# Fitting an antibody to a ferredoxin surface

The surface this antibody covers has a hydrophobic patch built around a phenylalanine, bordered by histidines and charged side chains. It belongs to the ferredoxin subunit of a non-heme iron oxygenase from Alphaproteobacteria.

Target sequence: MSRTGHVELWITVATQSKLAPGQILGLRIGDRHIAIYNVDGEYFATNNVCTHAFALLHEGYLDGHVIECPLHGGCFDIRNGEGLGAPIIHDLKTYETRIVGDDIQIRLPSE

Starting antibody Fv, with heavy and light variable domains: VH: EVQLVESGGGLVQPGGSLRLSCAASGFTYNNYTDHWVRQAPGKGLEWVAATKPGSGYTTYADSVKGRFTISADTSKNTAYLQMNSLRAEDTAVYYCARKVLYEGILRMYWGQGTLVTVSS VL: DIQMTQSPSSLSASVGDRVTITCRASQSILDLVAWYQQKPGKAPKLLIYSADTLESGVPSRFSGSRSGTDFTLTISSLQPEDFATYYCQQLLGSTTFGQGTKVEIK

Predicted starting complex, target first:
Amino acid sequence: MSRTGHVELWITVATQSKLAPGQILGLRIGDRHIAIYNVDGEYFATNNVCTHAFALLHEGYLDGHVIECPLHGGCFDIRNGEGLGAPIIHDLKTYETRIVGDDIQIRLPSE
Amino acid sequence: EVQLVESGGGLVQPGGSLRLSCAASGFTYNNYTDHWVRQAPGKGLEWVAATKPGSGYTTYADSVKGRFTISADTSKNTAYLQMNSLRAEDTAVYYCARKVLYEGILRMYWGQGTLVTVSS
Amino acid sequence: DIQMTQSPSSLSASVGDRVTITCRASQSILDLVAWYQQKPGKAPKLLIYSADTLESGVPSRFSGSRSGTDFTLTISSLQPEDFATYYCQQLLGSTTFGQGTKVEIK
Repeated sequence: MSRTGHVELWITVATQSKLAPGQILGLRIGDRHIAIYNVDGEYFATNNVCTHAFALLHEGYLDGHVIECPLHGGCFDIRNGEGLGAPIIHDLKTYETRIVGDDIQIRLPSE
Repeated sequence: EVQLVESGGGLVQPGGSLRLSCAASGFTYNNYTDHWVRQAPGKGLEWVAATKPGSGYTTYADSVKGRFTISADTSKNTAYLQMNSLRAEDTAVYYCARKVLYEGILRMYWGQGTLVTVSS
Repeated sequence: DIQMTQSPSSLSASVGDRVTITCRASQSILDLVAWYQQKPGKAPKLLIYSADTLESGVPSRFSGSRSGTDFTLTISSLQPEDFATYYCQQLLGSTTFGQGTKVEIK
């Protein structure tokens, strides 16, 4: 904290048993809508609302590290939030993840 | 403070055309869709059309497809509704609305509306 | 299209009554629902967003809740200024509205 000026806020979002490989969990934390992805036992987190026409990404199609929005086929790389071509013109916010015991956690800004 | 101001409403005969404008100001968020929502006298809210400025995305209610065209000019922060082949049932207050995605929150902001009357 | 079925279409109540208005979504939309109050001649005013979060400046007698695809707006103790029409809205995609509920004060 002291060297960076930031307070890390790690929030448990699920247990590993609740999110099988290939599945996506959509949930709300405070005012944020977040999607959690399991890609072969590795976990990723992004905002759950597609930046194009505002559909829910957890209802989309996950192939490797690419999430396809269910509404108009917009694609993102879940590792960094990069939009992968038309119709996407805004990137997707991502969150750091970690595993503590059986808990899947994400890092949120403290403020 | 954010503001949406509609203009271009008025009286028009059936079969006529009218163009509505919606000027946005004070918005600092760049991820949004612009919408038109109408309300006929004594009736509920009816979504009409939407666009994602900069992406080419447009979508319309079935009741207006082929007659109305939504567009946007991002350099002027303005959305438009071109209304052709107007019918009496298109009489309504037309609201401009902006749906904004910020920090995972979806929120809609509204203008005060402009009246369109379609009457002989 | 996601349909929002709102009920009742109208109700009459006395000052102090607890009022409940419901909307049902035709498919899962999580909590992406807003509730509006509209008085004659005015644009809709946001009361509740994300199904249960009170908009700033809205009195605490208003609350919202979600159970699956069922959404509820509650006014815990109706006041004279609450005479209005109320709408639910789903915020995904093109967005759709409930049919509205007119609340009349007896």

All structures and outcomes here are computed rather than measured, so read every effect on binding as a prediction. Each round applies swaps chosen by a script to the running best and compares the result with it. Antibody residues are marked heavy or light, and all others belong to the target. Numbering is sequential along each chain.

## The central patch and the charged rim

Q: Round 1. Which label fits heavy T33I/light T53R: beneficial, detrimental or neutral?

A: Beneficial, by prediction, and the pair becomes the running best. In CDR-H1, heavy Ile33 keeps threonine's contact with Phe54 and also reaches Ala53. In CDR-L2, light Arg53 trades a hydrogen bond to Arg28 for one to the Gly30 backbone and a salt bridge with target Asp31. These gains apparently outweigh placing a positive charge near Arg28, though neither swap can take the credit alone.

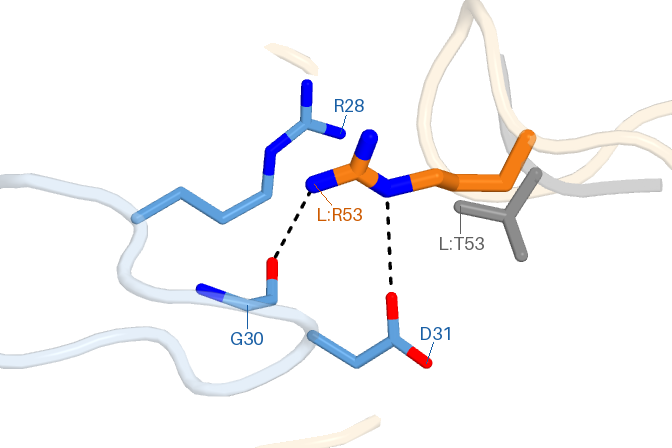
Light T53R beside target Arg28, Gly30 and Asp31, with the old side chain gray, the new one orange and target residues blue. Each close-up shows one of several predicted models, with close polar atoms joined by dashes; the text follows the consensus of the predictions, so the two can differ.

Q: Round 2. Is the heavy P53L/light D31F/light R53E variant going to bind the target worse?

A: Yes, it is predicted to bind worse, and is dropped. Light Phe31 lies against Arg28 and His33 but cannot make aspartate's salt bridge and hydrogen bond to them. Light Glu53 loses arginine's bonds to target Gly30 and Asp31, while heavy position 53 only grazes Ile89 either way. The lost polar pairings are the likely cost.

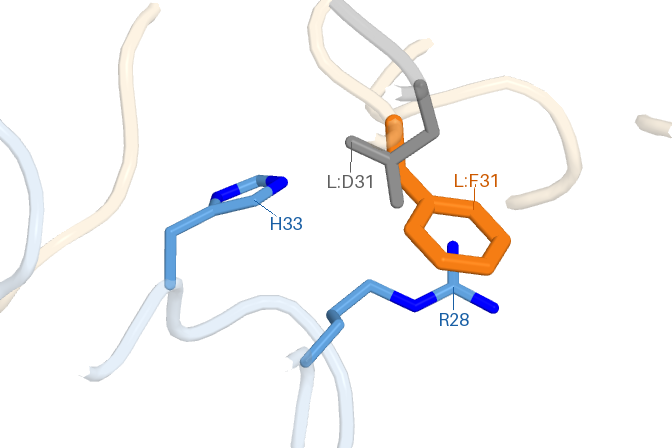
Light D31F beside target Arg28 and His33.

Q: Round 3. Will heavy K99L let the binder engage the target more strongly?

A: Yes, more strongly in the model, so it is kept. Both lysine and leucine rest against Phe54 from this CDR-H3 position, but leucine brings no charge, which probably suits the hydrophobic patch. Light Leu92 also gains contact with Ala55, and light Gly93 gains a backbone hydrogen bond with Phe54.

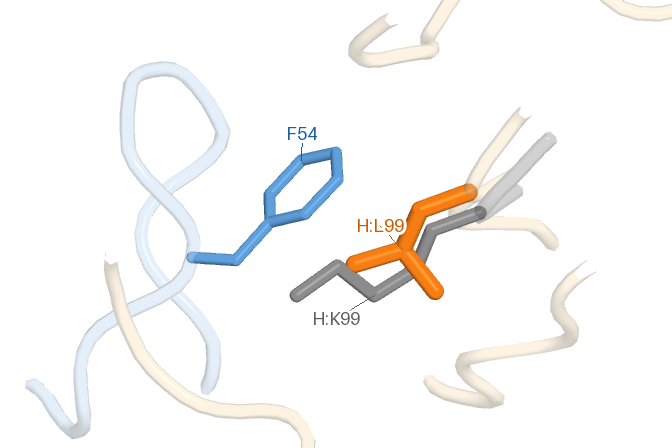
Heavy K99L beside target Phe54.

Q: Round 4. Is heavy L99R/G104H predicted to strengthen or weaken binding?

A: It is predicted to weaken it greatly, and the running best stands. Heavy Arg99 still touches Phe54 but returns a charge to the patch. Heavy His104 contacts target Asp31 and hydrogen-bonds to Arg32, giving up glycine's backbone bond to His33. The bond between light Gly93 and Phe54 also goes. Either swap could be responsible.

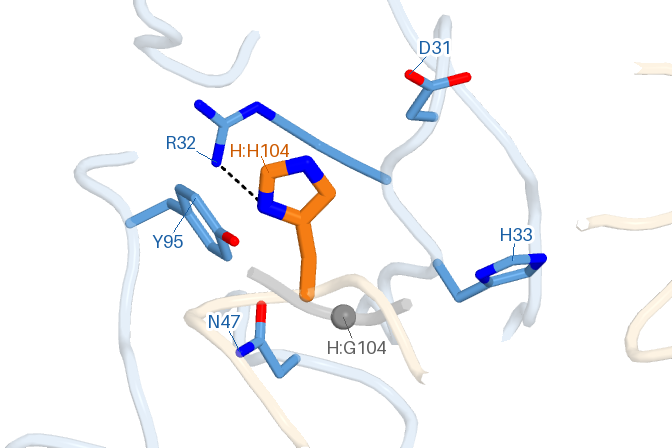
Heavy G104H among target Asp31, Arg32, His33, Asn47 and Tyr95.

Q: Round 5. Is heavy L106G/light R53E an upgrade?

A: No, a large predicted downgrade, and neither swap stays. The variant cannot be placed reliably on the target, so only the old contacts offer clues. Glycine removes the heavy Leu106 side chain from Phe54, and light Glu53 puts an acid where arginine pairs with target Asp31. Both changes plausibly hurt.

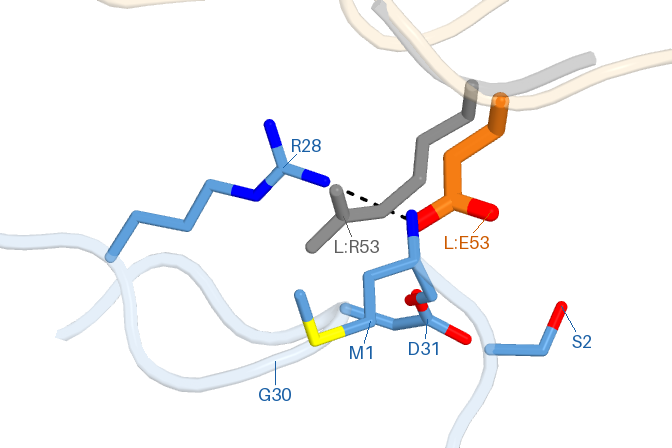
Light R53E with target Arg28, Gly30 and Asp31.

## The loops facing CDR-H1 and CDR-H2

Q: Round 6. Should I expect heavy N30Q/heavy S55F/light D52E to leave binding intact, or change it?

A: Expect a change for the worse, so the set is discarded. Heavy Phe55 settles against Ala86, Pro87 and Ile89, where serine makes little contact, and light Glu52 preserves the salt bridge to Arg28. However, heavy Gln30 loses the backbone hydrogen bond to His90, and light Gly93 loses its bond to Phe54. The added hydrophobic contact seems not to compensate.

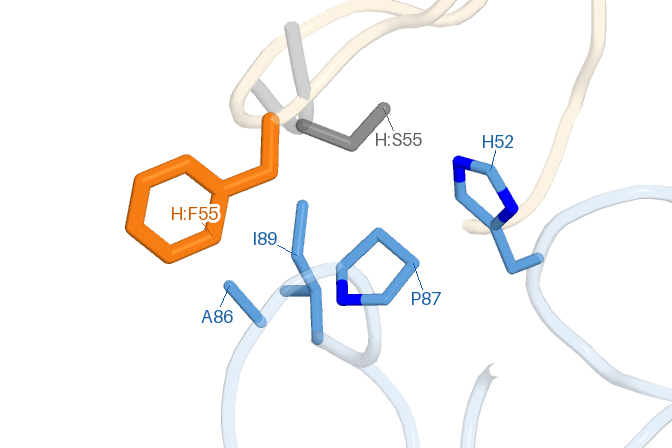
Heavy S55F beside target His52, Ala86, Pro87 and Ile89.

Q: Round 7. Is heavy K52D beneficial, detrimental or neutral?

A: Strongly detrimental in the prediction, so lysine stays. Heavy Lys52 hydrogen-bonds to the Thr51 backbone and lies along His52 and Ile89, whereas aspartate only brushes His52. Light Gly93 again loses its bond. This single swap suggests that the position needs a long side chain able to donate a hydrogen bond.

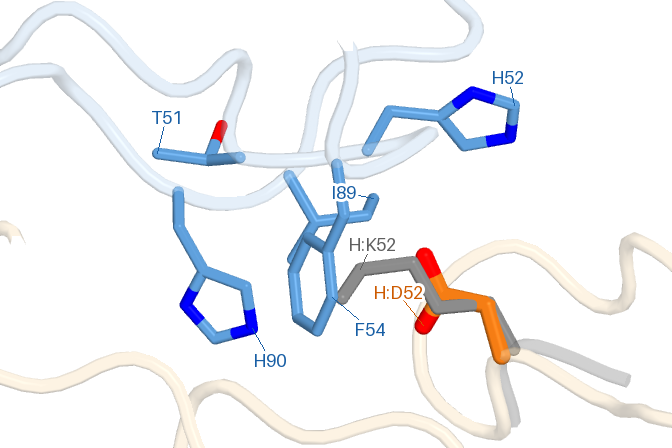
Heavy K52D among target Thr51, His52, Phe54, Ile89 and His90.

## Around the target's histidines

Q: Round 8. Is the heavy G104S/light L30E/light L32F variant going to bind worse?

A: No, it is predicted to bind better, and all three swaps carry forward. Heavy Ser104 keeps the backbone bond to His33, and its hydroxyl adds bonds to the backbones of target Asp31 and His33. In CDR-L1, light Phe32 retains leucine's contacts with His33 and Leu56 and extends to Val49. Light Glu30 touches Leu56 and His58 as before. The serine and phenylalanine are plausible contributors, though neither is isolated, and light Asp31 loses its bond to His33.

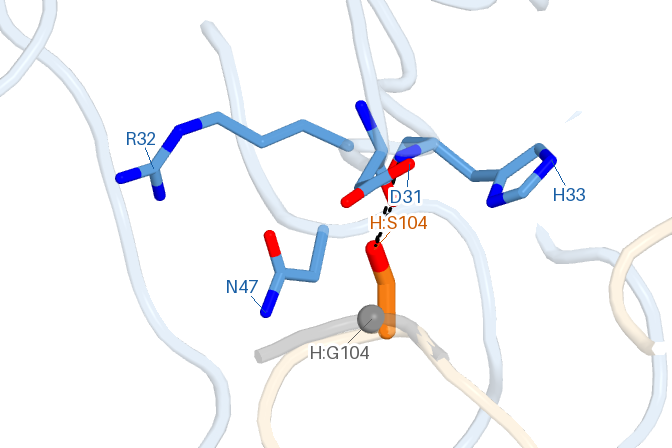
Heavy G104S beside target Asp31, Arg32, His33 and Asn47.

Q: Round 9. Will heavy Y57R/light E30Q let the binder engage more strongly?

A: No, about as strongly in the model, so the running best is unchanged. Both positions keep their packing partners. Heavy Arg57 adds a hydrogen bond to His72, and light Gln30 adds bonds to Asn48 and the Gly26 backbone. The contacts do not explain why these bring no gain.

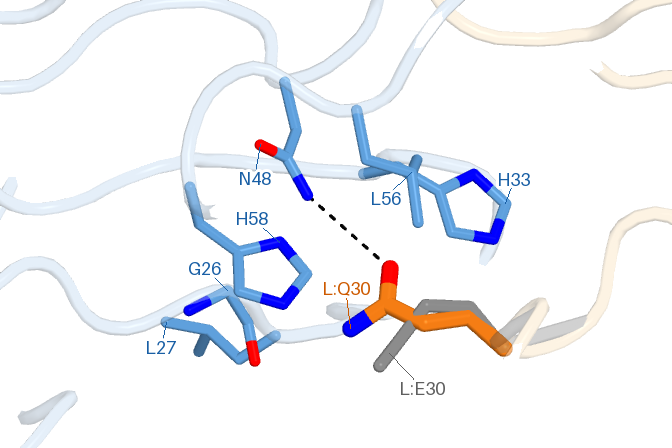
Light E30Q among target Gly26, Asn48, Leu56 and His58.

Q: Round 10. Is heavy N30D predicted to strengthen or weaken binding?

A: Neither; predicted binding stays about the same, and asparagine remains. The similarly shaped aspartate makes the same backbone and side-chain hydrogen bonds to His90, so the added charge appears to matter little.

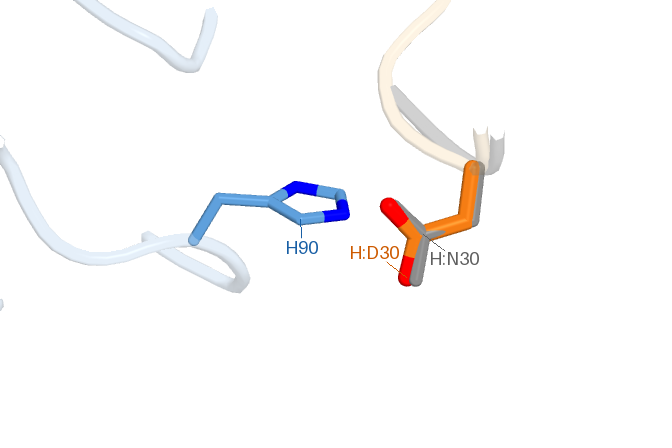
Heavy N30D beside target His90.

## CDR-H3 and its neighbors

Q: Round 11. Is heavy L106A an upgrade?

A: No, a steep predicted downgrade, and leucine is retained. Heavy Leu106 presses against Phe54, while alanine makes no lasting contact with the target. Heavy Asn31 and heavy Leu101 also lose their contacts with Thr51. Leucine's bulk probably both covers Phe54 and supports the surrounding fit, which would agree with the glycine result in round 5.

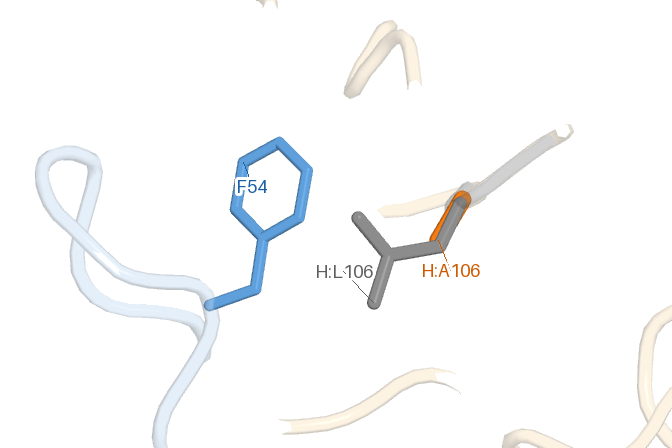
Heavy L106A beside target Phe54.

Q: Round 12. Should I expect heavy I33V/G54R/S104I to leave binding intact, or change it?

A: Expect it to change much for the worse, so none is kept. Heavy Val33 still meets Phe54 but loses Ala53, and heavy Arg54 gains contact with Ile89. Heavy Ile104 lies against target Asp31 and Arg32 without any of serine's hydrogen bonds. That loss is a plausible cause, but the three effects cannot be separated.

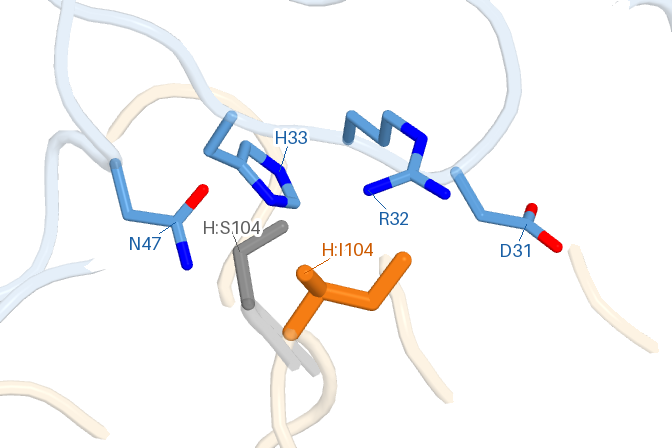
Heavy S104I beside target Asp31, Arg32, His33 and Asn47.

Q: Round 13. Which label suits heavy L99T/heavy L101Q/light F32W: beneficial, detrimental or neutral?

A: Severely detrimental, by prediction, and the running best stands. No dependable bound structure emerges. The swaps replace heavy Leu99, on Phe54, and heavy Leu101, on Val49, Thr51 and Phe54, with polar residues, probably eroding the hydrophobic center. Light Trp32 may also crowd the space by His33, Val49 and Leu56.

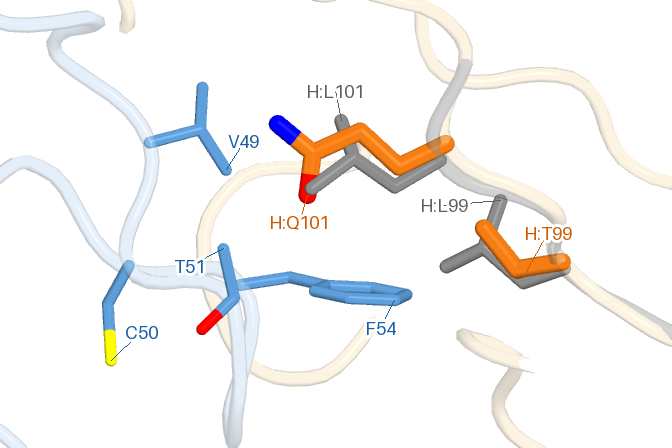
Heavy L99T/L101Q laid onto the earlier design's pose, with target Val49, Cys50, Thr51 and Phe54.

Q: Round 14. Is the heavy S104N variant going to bind worse?

A: Yes, worse in the model, so serine stays. Asparagine keeps the bond from its own backbone to His33, touches Arg32 and hydrogen-bonds to Asn47. It loses serine's side-chain bonds to the backbones of target Asp31 and His33, suggesting that a compact hydroxyl fits here better than a larger amide.

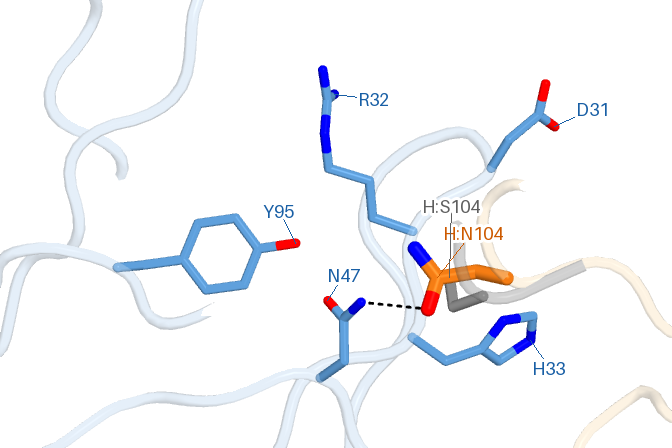
Heavy S104N among target Asp31, Arg32, His33, Asn47 and Tyr95.

Q: Round 15. Will heavy K52R/S104T let the binder engage more strongly?

A: No, it is predicted to engage about as strongly, and the pair is not adopted. Heavy Arg52 keeps lysine's bond to the Thr51 backbone and adds one to that of His52. Heavy Thr104 preserves the hydroxyl's bonds and also touches Asn47 and Val49, while heavy Tyr57 loses Ala53. Both swaps conserve their position's chemistry, which may be why they are tolerated.

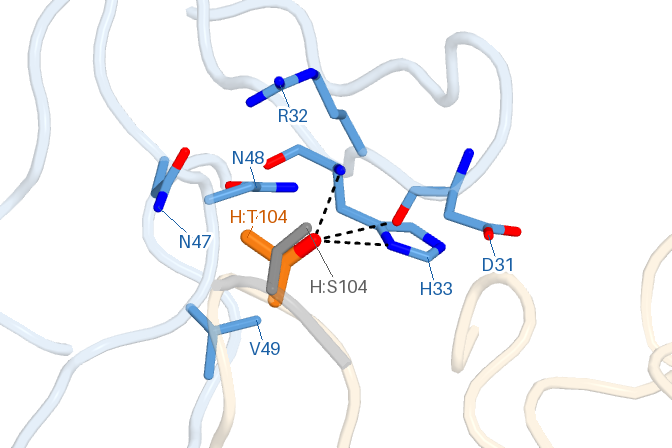
Heavy S104T among target Asp31, His33, Asn47 and Val49.

## From the patch out to its polar edges

Q: Round 16. Is heavy I33Q/light R53T predicted to strengthen or weaken binding?

A: It is predicted to weaken it, and both swaps are dropped. Heavy Gln33 keeps Phe54 and exchanges the Ala53 contact for a bond to the His52 backbone, while heavy Asn31 loses its hold on Thr51 and Phe54. Light Thr53 gives up arginine's bonds to target Gly30 and Asp31. Either side could account for the decline.

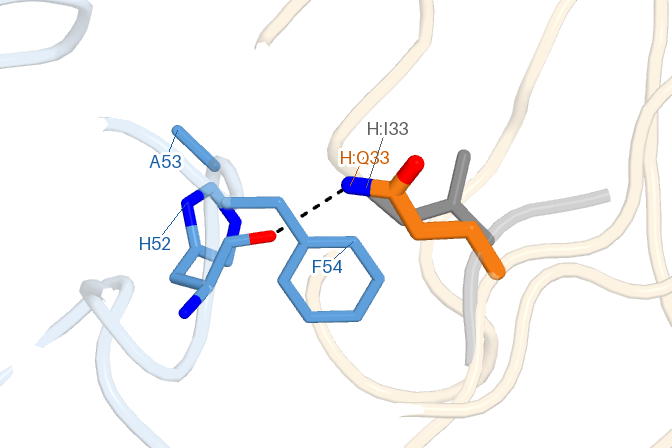
Heavy I33Q beside target His52, Ala53 and Phe54.

Q: Round 17. Is heavy G54E/E103D an upgrade?

A: Yes, a predicted upgrade, and both swaps are kept. Where glycine scarcely reaches Ile89, heavy Glu54 rests against His90 and hydrogen-bonds to it. Heavy Asp103 keeps glutamate's salt bridge with Lys93, adds one with Arg32 and hydrogen-bonds to Asn47. The shorter acid may sit better between the two basic residues, though either swap could drive the gain. Heavy Ile33 and heavy Tyr57 both lose Ala53, so those contacts look dispensable.

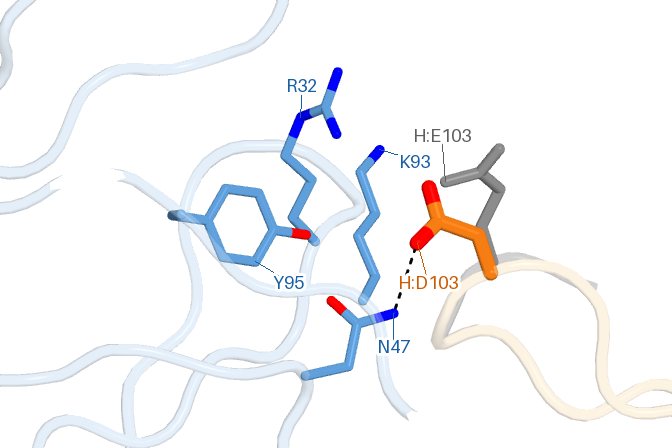
Heavy E103D among target Arg32, Asn47, Lys93 and Tyr95.

## The whole interface

The round 17 design is the overall best, with a confidently modeled interface and far better predicted binding than the start. It carries heavy T33I/G54E/K99L/E103D/G104S and light L30E/L32F/T53R.

Final sequence: VH: EVQLVESGGGLVQPGGSLRLSCAASGFTYNNYIDHWVRQAPGKGLEWVAATKPESGYTTYADSVKGRFTISADTSKNTAYLQMNSLRAEDTAVYYCARLVLYDSILRMYWGQGTLVTVSS VL: DIQMTQSPSSLSASVGDRVTITCRASQSIEDFVAWYQQKPGKAPKLLIYSADRLESGVPSRFSGSRSGTDFTLTISSLQPEDFATYYCQQLLGSTTFGQGTKVEIK

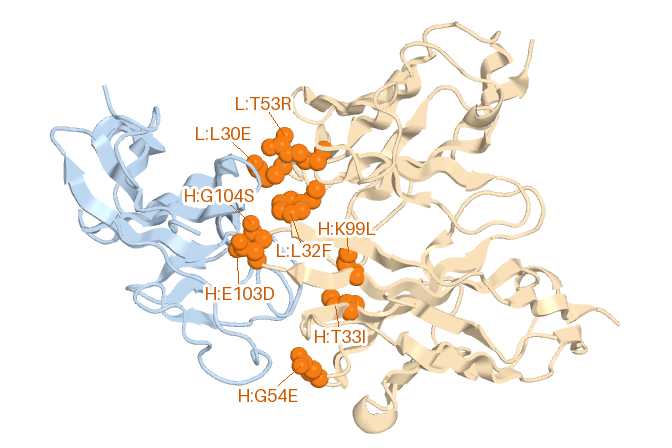
The final complex, with the target pale blue, the binder pale orange and the side chains that differ from the start as orange spheres.

The predictions favor a hydrophobic collar around target Phe54, made of heavy Ile33 and leucines at heavy 99, 101 and 106, with light Phe32 covering Val49 and Leu56 nearby. Single swaps support heavy Leu99 and heavy Leu106 most directly. Around this center, they favor hydrogen bonds to the target's backbone, from a long donor such as lysine or arginine at heavy 52 and a small hydroxyl residue, serine or threonine, at heavy 104.

At the rim, where the evidence comes from combined swaps, the favored designs pair complementary groups. Light Asp31 and light Asp52 face Arg28, light Arg53 faces target Asp31, heavy Asp103 bridges Arg32 and Lys93, and heavy Glu54 reaches His90.

The predictions argue against shrinking the collar or making it polar, putting aspartate at heavy 52, going larger than threonine at heavy 104, and breaking the rim's salt bridges. Extra contacts alone do not reliably improve modeled binding, especially when they come at the expense of existing backbone hydrogen bonds.